# Substitutions in an antibody Fv against an ArsR-type protein

The target was an HTH arsR-type domain-containing protein from a Verrucomicrobiota bacterium.

Target (residues unprefixed): MSAIDTAKEIARIASTATLGKDVIDLLEKKVTLLTEQVTTLETQNTDLKQKVANLGQQLAGVPPKGELHPDAVRLLKLLFEHDEGLTVSETARALGISKGIAQYHYDVLLDAEMVGLRLITLMGDKLTLLLKPTGRAYLVEHGHI

Starting Fv (heavy chain H:, light chain L:, each numbered sequentially): VH: QVQLVQSGAEVKKPGSSVKVSCKASGGTSRVYFISWVRQAPGQGLEWMGWILTSYGQTNYAQKFQGRVIITADESSNTAYMELNSLKSEDTAVYYCAKMQGRYDSPDSDHVTVTLDIWGQGTMVTVSS VL: DIVLTQTPLSLPVSLGDQASISCRSSQSLLDSNGNNKLHWYLQKPGQSPKLLIYKASNRESGVPDRFSGSGSGTDFTLKISRVEAEDLGVYFCSQFDSGGQFTFGAGTKLELK

Structure prediction before any mutation:
């Protein structure tokens, strides 16, 4: 039985119990608000379940200790070919992944000192990613280039 | 949370130089953007320059160009500001501040830059 | 260079008053994407400055909702709906321009009458 069907049954019972109009109006308003809240929460729950599933798939691809995630390696290889540097959005588009996933790998590589930041201040402030010597060494050492 | 800890107060003679340090601690992420701002007694804030520690990119306020040198040591998470040819009007509290870049929107490559974490300040007094 | 002009320079208040601080920029701070690149800082007595508002109207984490920023282009306002003792200090507007330069307004001292 849906929340709307439950609301209709409550309104029917209240009407037969000789409740005042103001009480019936209040009950109907509260049931409507609760129905909207349930619908919102169900939508949020579905969205969160999808995000959890996506994160679970990403974690299942976790590489062996001492090795980078395959997408992080693809990011390094892309920067190897682009001396001018790339933004996170350019990287995401080139790799066919979301910007959020690209940002995650970017943050990991920054913390590992394999990539560096540059601020481009012409025509609006932009951050670009550049390959550092440590990142180049990783690519060579693990046979990626 | 990241904290910025600056070196102690200094008293200097005119014509000398001062080098103030700013050490980032208390966080797991590196601090990549450091700005230097000074405040003379009873006065407002005056930006001096910034450094992006990756590749050593710097930018200086025109007023200080040629007198200020901003450097960083990535291995120690420490930035430095050196001000040369000191004058009495250089008497001020010198702050370092971590620059924060926020993407303007989820789909934008452009950032908004603000100063979100400030050091405690270093008083530099220039007097004969 | 961008010049930020704050008014008033001193704003005496009683606790519980509404306060309003103005910042005017010599050039528009509205970028081509519709973002107003003006920011507000508070320096309490004896303390380092702290960020309050970024991009004209966005409160920094931990900033009470009695602070609100508004404005666009060249004219910006910081409002405090009910001044509390902890709000006393000097308020600075600031910008970071496309040339990679920070500038600050001269400051507005919020103080008790």
């Amino acid at each position: 039985m849906s929340a709307i069907d439950t609301a209709k049954e409550i309104a029917r019972i209240a009407s037969t119990a000789t409740l005042g109009k103001d009480v019936i109006d209040l009950l109907e308003k509260k049931v409507t608000l609760l129905t909207e809240q349930v619908t919102t929460l169900e939508t949020q729950n579905t969205d969160l379940k999808q995000k959890v599933a996506n994160l679970g798939q990403q974690l299942a691809g976790v590489p062996p200790k001492g090795e980078l995630h395959p997408d992080a390696v693809r990011l390094l290889k892309l920067l190897f070919e682009h001396d001018e540097g790339l933004t996170v959005s350019e990287t995401a588009r080139a790799l066919g992944i979301s910007k959020g996933i690209a940002q995650y790998h970017y943050d990991v590589l920054l913390d590992a000192e394999m990539v560096g930041l540059r601020l481009i201040t012409l025509m609006g402030d932009k951050l670009t990613l550049l390959l550092k010597p440590t990142g180049r060494a990783y690519l060579v050492e693990h046979g990626h280039i | 949370q990241v904290q910025l800890v600056q070196s102690g107060a200094e008293v200097k003679k005119p014509g000398s130089s001062v080098k103030v340090s700013c050490k980032a601690s208390g966080g797991t992420s590196r601090v990549y953007f450091i700005s230097w701002v000074r405040q003379a007694p009873g006065q407002g804030l005056e930006w001096m320059g910034w450094i992006l520690t990756s590749y050593g990119q710097t930018n200086y306020a025109q007023k200080f160009q040629g007198r200020v040198i901003i450097t960083a040591d990535e291995s120690s998470n420490t930035a430095y500001m050196e001000l040369n040819s000191l004058k009495s009007e250089d008497t001020a509290v010198y702050y370092c501040a971590k620059m924060q870049g926020r993407y303007d929107s989820p789909d934008s490559d452009h950032v908004t830059v603000t100063l979100d974490i400030w050091g405690q300040g270093t008083m530099v007094t220039v007097s004969s | 260079d961008i010049v930020l002009t704050q008014t008033p320079l001193s704003l005496p208040v009683s606790l519980g008053d509404q306060a309003s601080i103005s910042c005017r920029s010599s050039q528009s701070l509205l970028d081509s994407n519709g973002n107003n690149k003006l920011h507000w800082y508070l320096q309490k007595p004896g303390q380092s400055p702290k960020l309050l508002i970024y991009k004209a109207s966005n409160r920094e984490s931990g900033v009470p909702d009695r602070f609100s920023g508004s404005g666009s282009g060249t004219d910006f306002t910081l409002k405090i709906s009910r001044v509390e003792a902890e709000d006393l200090g000097v308020y600075f507007c600031s910008q970071f321009d496309s040339g990679g330069q920070f500038t600050f307004g001269a400051g507005t001292k919020l103080e008790l009458k």

However plausible, the structures and binding effects described here are predictions, not measurements.

## H:F33H and H:G101I

These substitutions altered CDR-H1 and CDR-H3 of a starting Fv that could not be placed reliably on the target. Predicted binding improved, and both were kept. H:I101 lay against L127, while H:H33 only grazed L117. Giving L127 a hydrophobic partner may have helped, but neither change was isolated.

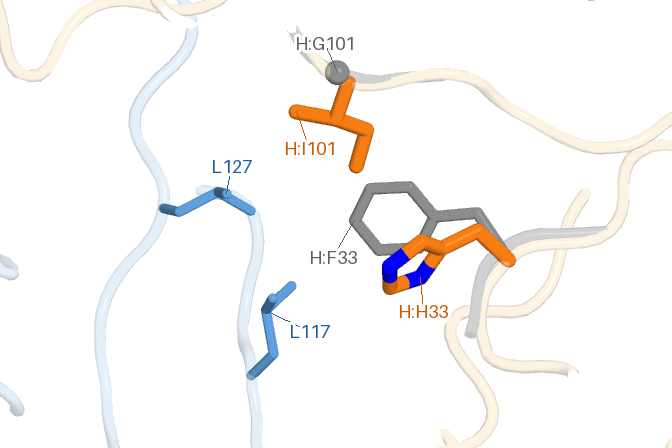
H:F33H and H:G101I near L117 and L127, with old side chains gray, new ones orange and target residues blue. These views use one predicted model apiece and draw its polar contacts as dashes; only those that persist from model to model count as bonds in the text.

## H:L52A and H:Y55T

In CDR-H2, H:L52 had touched R118 and L119, and H:Y55 had touched G116 and L130. The variant was predicted to bind more tightly than the best design so far and replaced it. H:A52 brushed L117, while H:T55 met G116 and L117 and hydrogen-bonded to the L117 backbone. Smaller side chains probably let the loop settle against this strand.

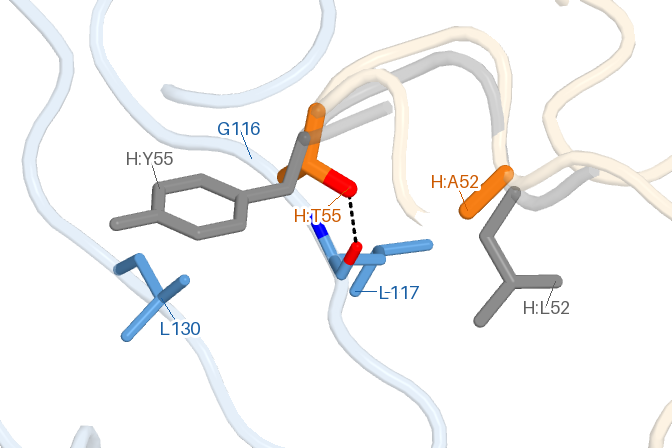
H:Y55T and H:L52A beside G116, L117 and L130.

## H:T55Y and H:H110D

H:T55 had bonded to the L117 backbone, and H:H110 in CDR-H3 had rested against G124 and K126. With tyrosine and aspartate in place, the modelled binder underperformed, and both were dropped. H:D110 formed a salt bridge with K126 and H:Y55 reached R118 and L130, but the backbone bonds from H:T55 to L117 and H:Q57 to L119 disappeared. The ring may have disturbed the fit along the strand, although the aspartate could share the blame.

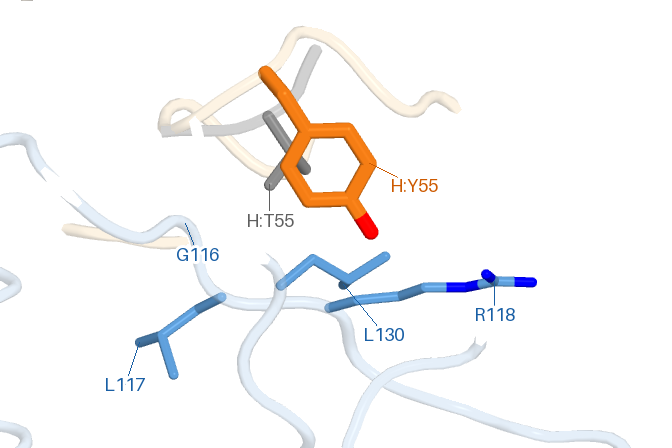
H:T55Y beside G116, L117, R118 and L130.

## H:I101Y and L:S98N

H:I101 had contacted L127, and the backbone of L:S98 in CDR-L3 had hydrogen-bonded to T121. Adding this pair was expected to tighten binding, so it was carried forward. H:Y101 stayed on L127 and H:H33 gained L119, but L:N98 found no lasting partner and H:T55 lost its hold on L117. These contacts did not readily explain the gain.

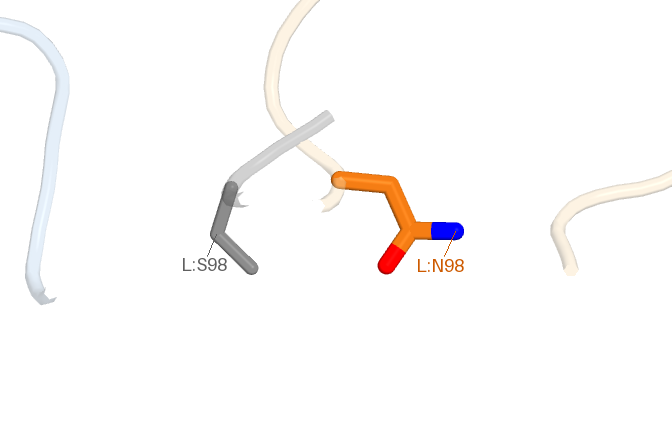
L:S98N, with no target residue close enough to draw.

## H:Y32F and H:D109L

H:Y32 in CDR-H1 had lain against L110 and L117, while H:D109 in CDR-H3 had hydrogen-bonded to T87 and S89 and paired with K99. The computed effect on binding was detrimental, and neither substitution was kept. H:F32 preserved both leucine contacts, whereas H:L109 merely touched T87. Leucine's inability to sustain that polar network was the likelier cause.

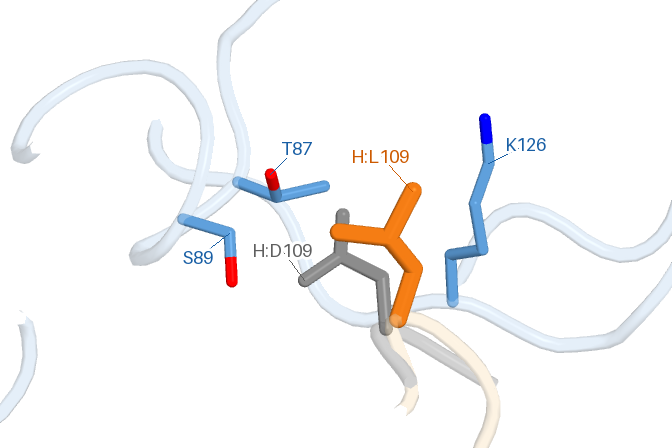
H:D109L among T87, S89 and K126.

## L:F96P

L:F96 in CDR-L3 had contacted L119 and D125. Predicted binding weakened relative to the best design so far, so phenylalanine stayed. Proline scarcely reached D125 and left L119, suggesting a cost from lost hydrophobic cover or an altered loop shape.

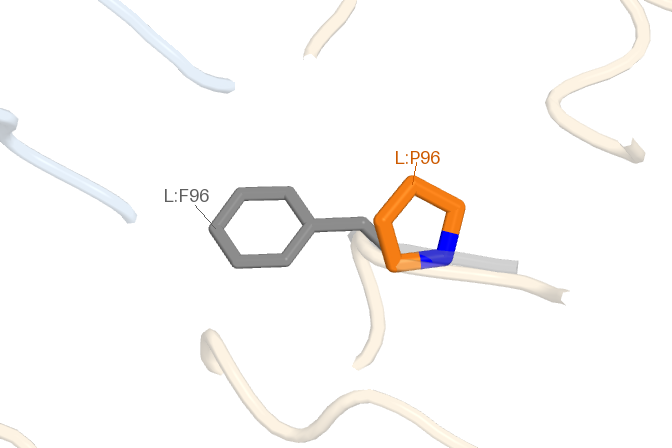
L:F96P, with no target residue near enough to show.

## H:H33F

H:H33 had touched L117 and L119, and this substitution restored the starting residue. The variant was computed to be the tighter binder and became the best design so far. H:F33 reached L127 as well, and H:T55 recovered its bond to the L117 backbone. A nonpolar ring presumably suited this leucine cluster better than imidazole did.

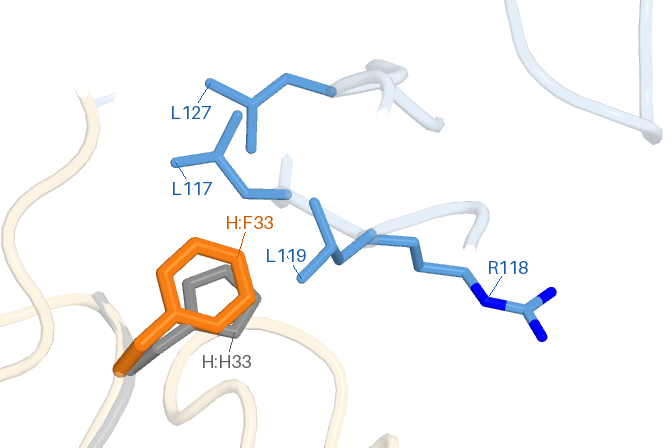
H:H33F against L117, R118, L119 and L127.

## H:W50Q

H:W50 in CDR-H2 had leaned on L119. With glutamine in place, the binder appeared in the prediction to fall behind, and tryptophan was retained. H:Q50 hardly reached L119, while H:S54 lost contact with G116 and H:T55 with R118. The indole probably both covered the leucine and supported the loop.

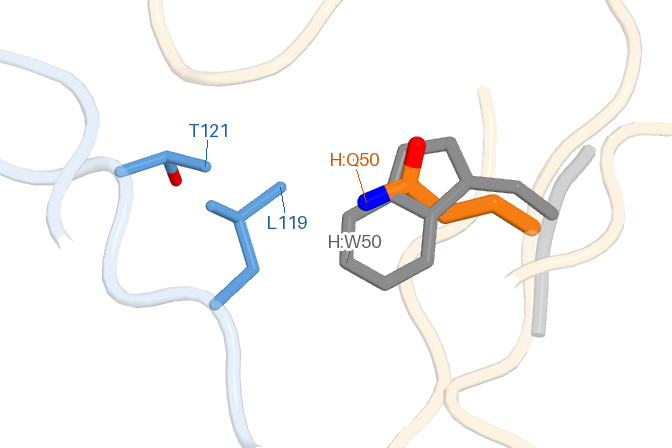
H:W50Q near L119 and T121.

## H:S105Y and L:G100F

H:S105 in CDR-H3 had only skimmed K99, as L:G100 in CDR-L3 had T121 and D125. Adding the two aromatics was expected to weaken binding, and both were discarded. H:Y105 made no stable contact. L:F100 spread over L119, I120, T121 and D125, but H:Y103 lost its bond to Q103 and H:D109 its close fit against S89. The added bulk may have displaced more useful interactions.

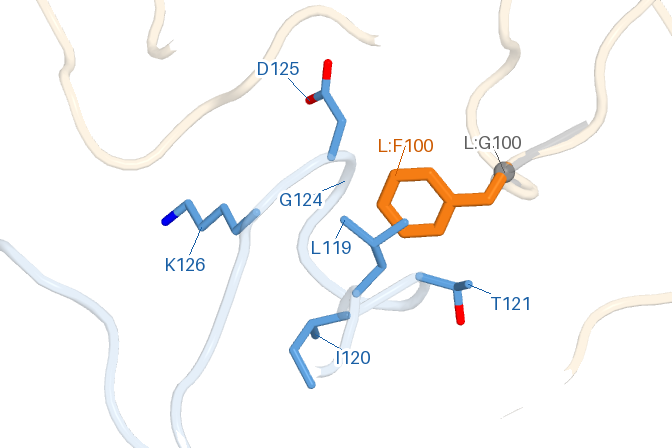
L:G100F beside L119, I120, T121 and D125.

## H:R30K

H:R30 in CDR-H1 had formed a salt bridge with E113. The predicted effect on binding was neutral, and arginine stayed. Lysine preserved the bridge, suggesting that either positive side chain could serve.

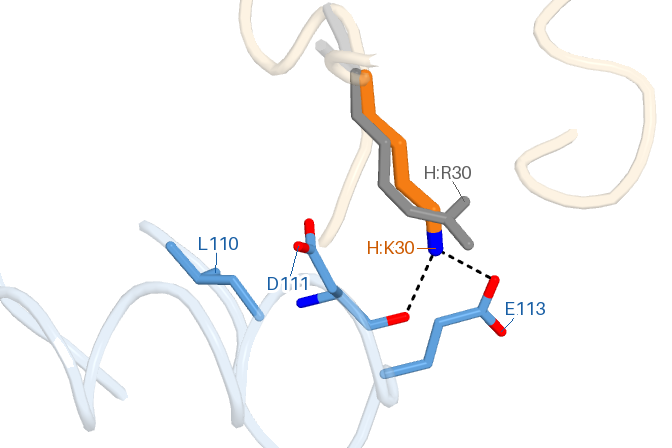
H:R30K near L110, D111 and E113.

## H:T55N and H:Y103M

H:T55 had nestled against G116, L117 and R118, and H:Y103 in CDR-H3 had hydrogen-bonded to Q103. Modelled binding weakened, so the pair was rejected. H:N55 kept the L117 backbone bond without the surrounding contacts, and H:M103 had no steady partner. Threonine's branched shape may have mattered beyond its hydrogen bond, although the two effects were not separated.

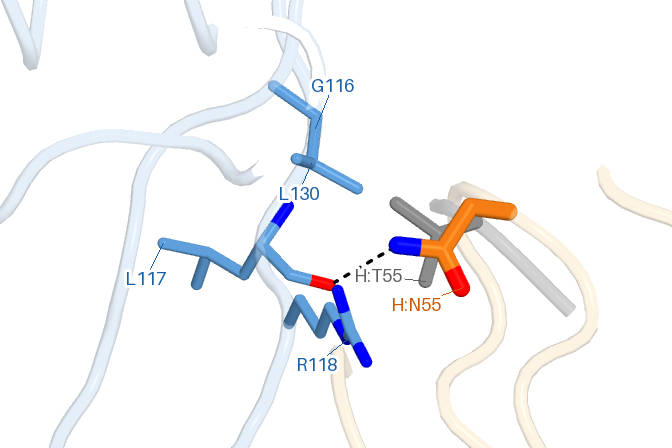
H:T55N beside G116, L117, R118 and L130.

## H:D109E

H:D109 had hydrogen-bonded to T87 and S89 and touched K126. The variant was predicted to bind on a par with the best design so far and was not adopted. Glutamate still touched these residues but bonded only to T87. The site apparently tolerated a longer carboxylate, even without the S89 bonds.

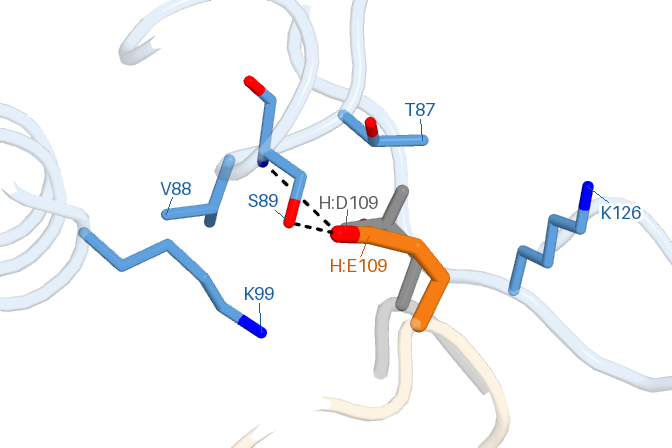
H:D109E among T87, S89, K99 and K126.

## H:S54V and H:D109E

H:S54 in CDR-H2 had touched G116 and bonded to the L117 backbone and, through its own backbone, to K132; H:D109 had engaged T87, S89 and K126. With both substitutions in place, the modelled binder fell far short of the best design so far and was dropped. H:V54 touched G116 and K132 but made neither bond, and H:E109 approached the like-charged E90. Since H:D109E alone had been neutral, losing the serine was the likely cause, perhaps compounded by repulsion from E90.

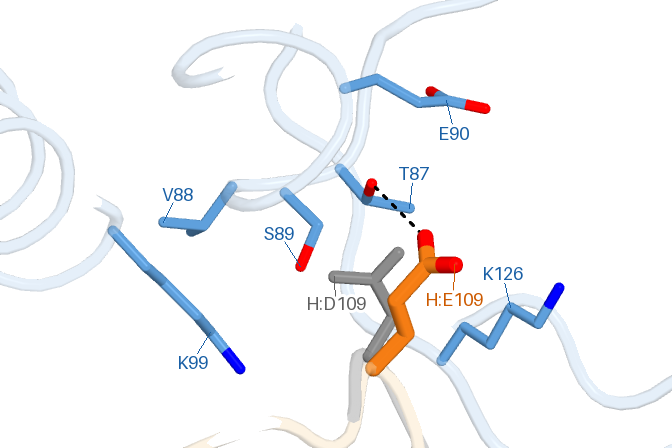
H:D109E near T87, S89, E90 and K126.

## H:S54K and L:G100D

H:S54 had bonded to the L117 backbone, while L:G100 had barely reached T121 and D125. Adding these charges was expected to make binding weaker, and neither was kept. L:D100 hydrogen-bonded to T121. H:K54 gave up L117 and paired with E113, which H:R30 lost. Lysine seemed to have sacrificed a backbone bond merely to take over an existing salt bridge, though the aspartate may also have contributed.

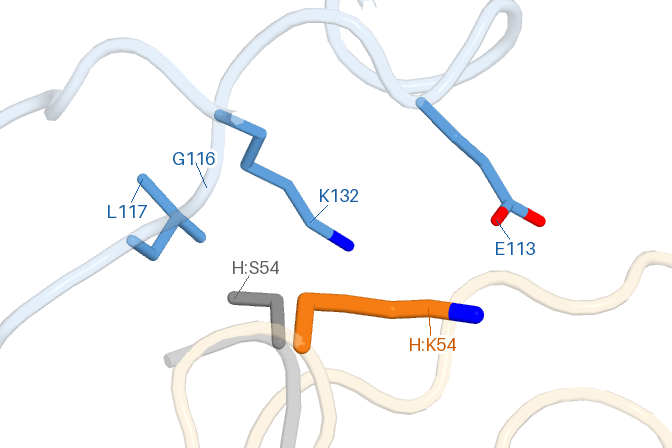
H:S54K among E113, G116, L117 and K132.

## H:Y32W and L:D97P

H:Y32 had contacted L110 and L117, and L:D97 in CDR-L3 had sat near the like-charged D125. The computed effect on binding was neutral, so the design stood unchanged. H:W32 covered the same leucines, and L:P97 grazed D125. Removing the apparent repulsion either mattered little or was offset by other effects of the pair.

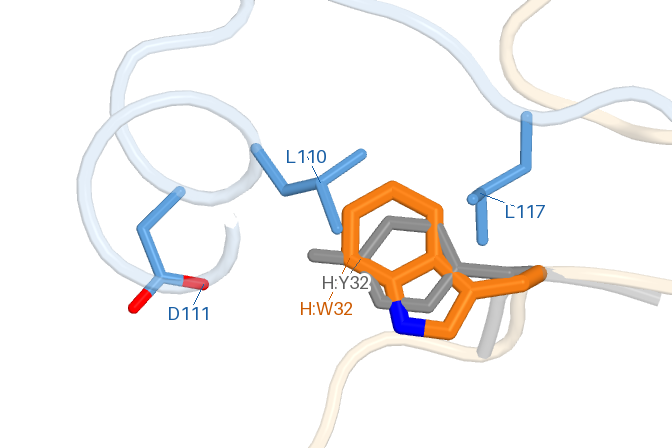
H:Y32W beside L110, D111 and L117.

## H:H110W

H:H110 had rested on G124 and K126. Predicted binding was essentially unchanged, and histidine stayed. Tryptophan also reached M123 and D125, while H:S54 lost contact with G116. Covering more of this target loop seemed to bring no net benefit.

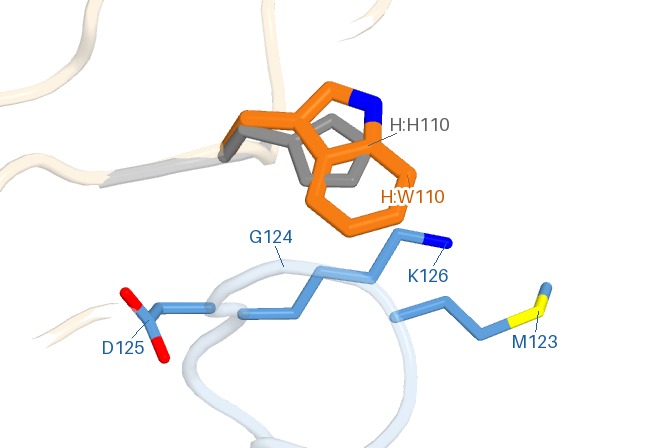
H:H110W along M123, G124, D125 and K126.

## The final design and what the predictions favored

The best design overall emerged with H:H33F and differed from the start by H:L52A, H:Y55T, H:G101Y and L:S98N. It had a confidently modelled interface and far better predicted binding than the starting Fv.

Final Fv: VH: QVQLVQSGAEVKKPGSSVKVSCKASGGTSRVYFISWVRQAPGQGLEWMGWIATSTGQTNYAQKFQGRVIITADESSNTAYMELNSLKSEDTAVYYCAKMQYRYDSPDSDHVTVTLDIWGQGTMVTVSS VL: DIVLTQTPLSLPVSLGDQASISCRSSQSLLDSNGNNKLHWYLQKPGQSPKLLIYKASNRESGVPDRFSGSGSGTDFTLKISRVEAEDLGVYFCSQFDNGGQFTFGAGTKLELK

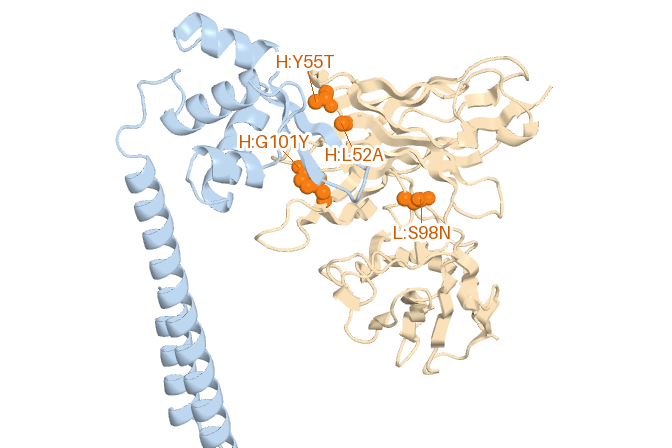
The final complex, with the target pale blue, the binder pale orange and side chains that differ from the start as orange spheres.

The predictions favored aromatic cover for the target's leucines L110, L117, L119 and L127. Single substitutions supported H:F33, H:W50 and L:F96, and H:Y32 and H:Y101 completed the patch. Along the strand from G116 to L119, the preference was for a compact CDR-H2, with alanine at H:52 and the small hydroxyl residues H:S54 and H:T55 bonding to the backbone, although that evidence came from paired substitutions.

Around this core, the favored designs offered a carboxylate at H:109 to T87 and S89, and a positive charge at H:30 to E113, with some freedom in length at both. The predictions argued against removing the core rings, enlarging H:S54 or H:T55, or making H:109 hydrophobic. Extra contacts at the margins did not by themselves improve predicted binding.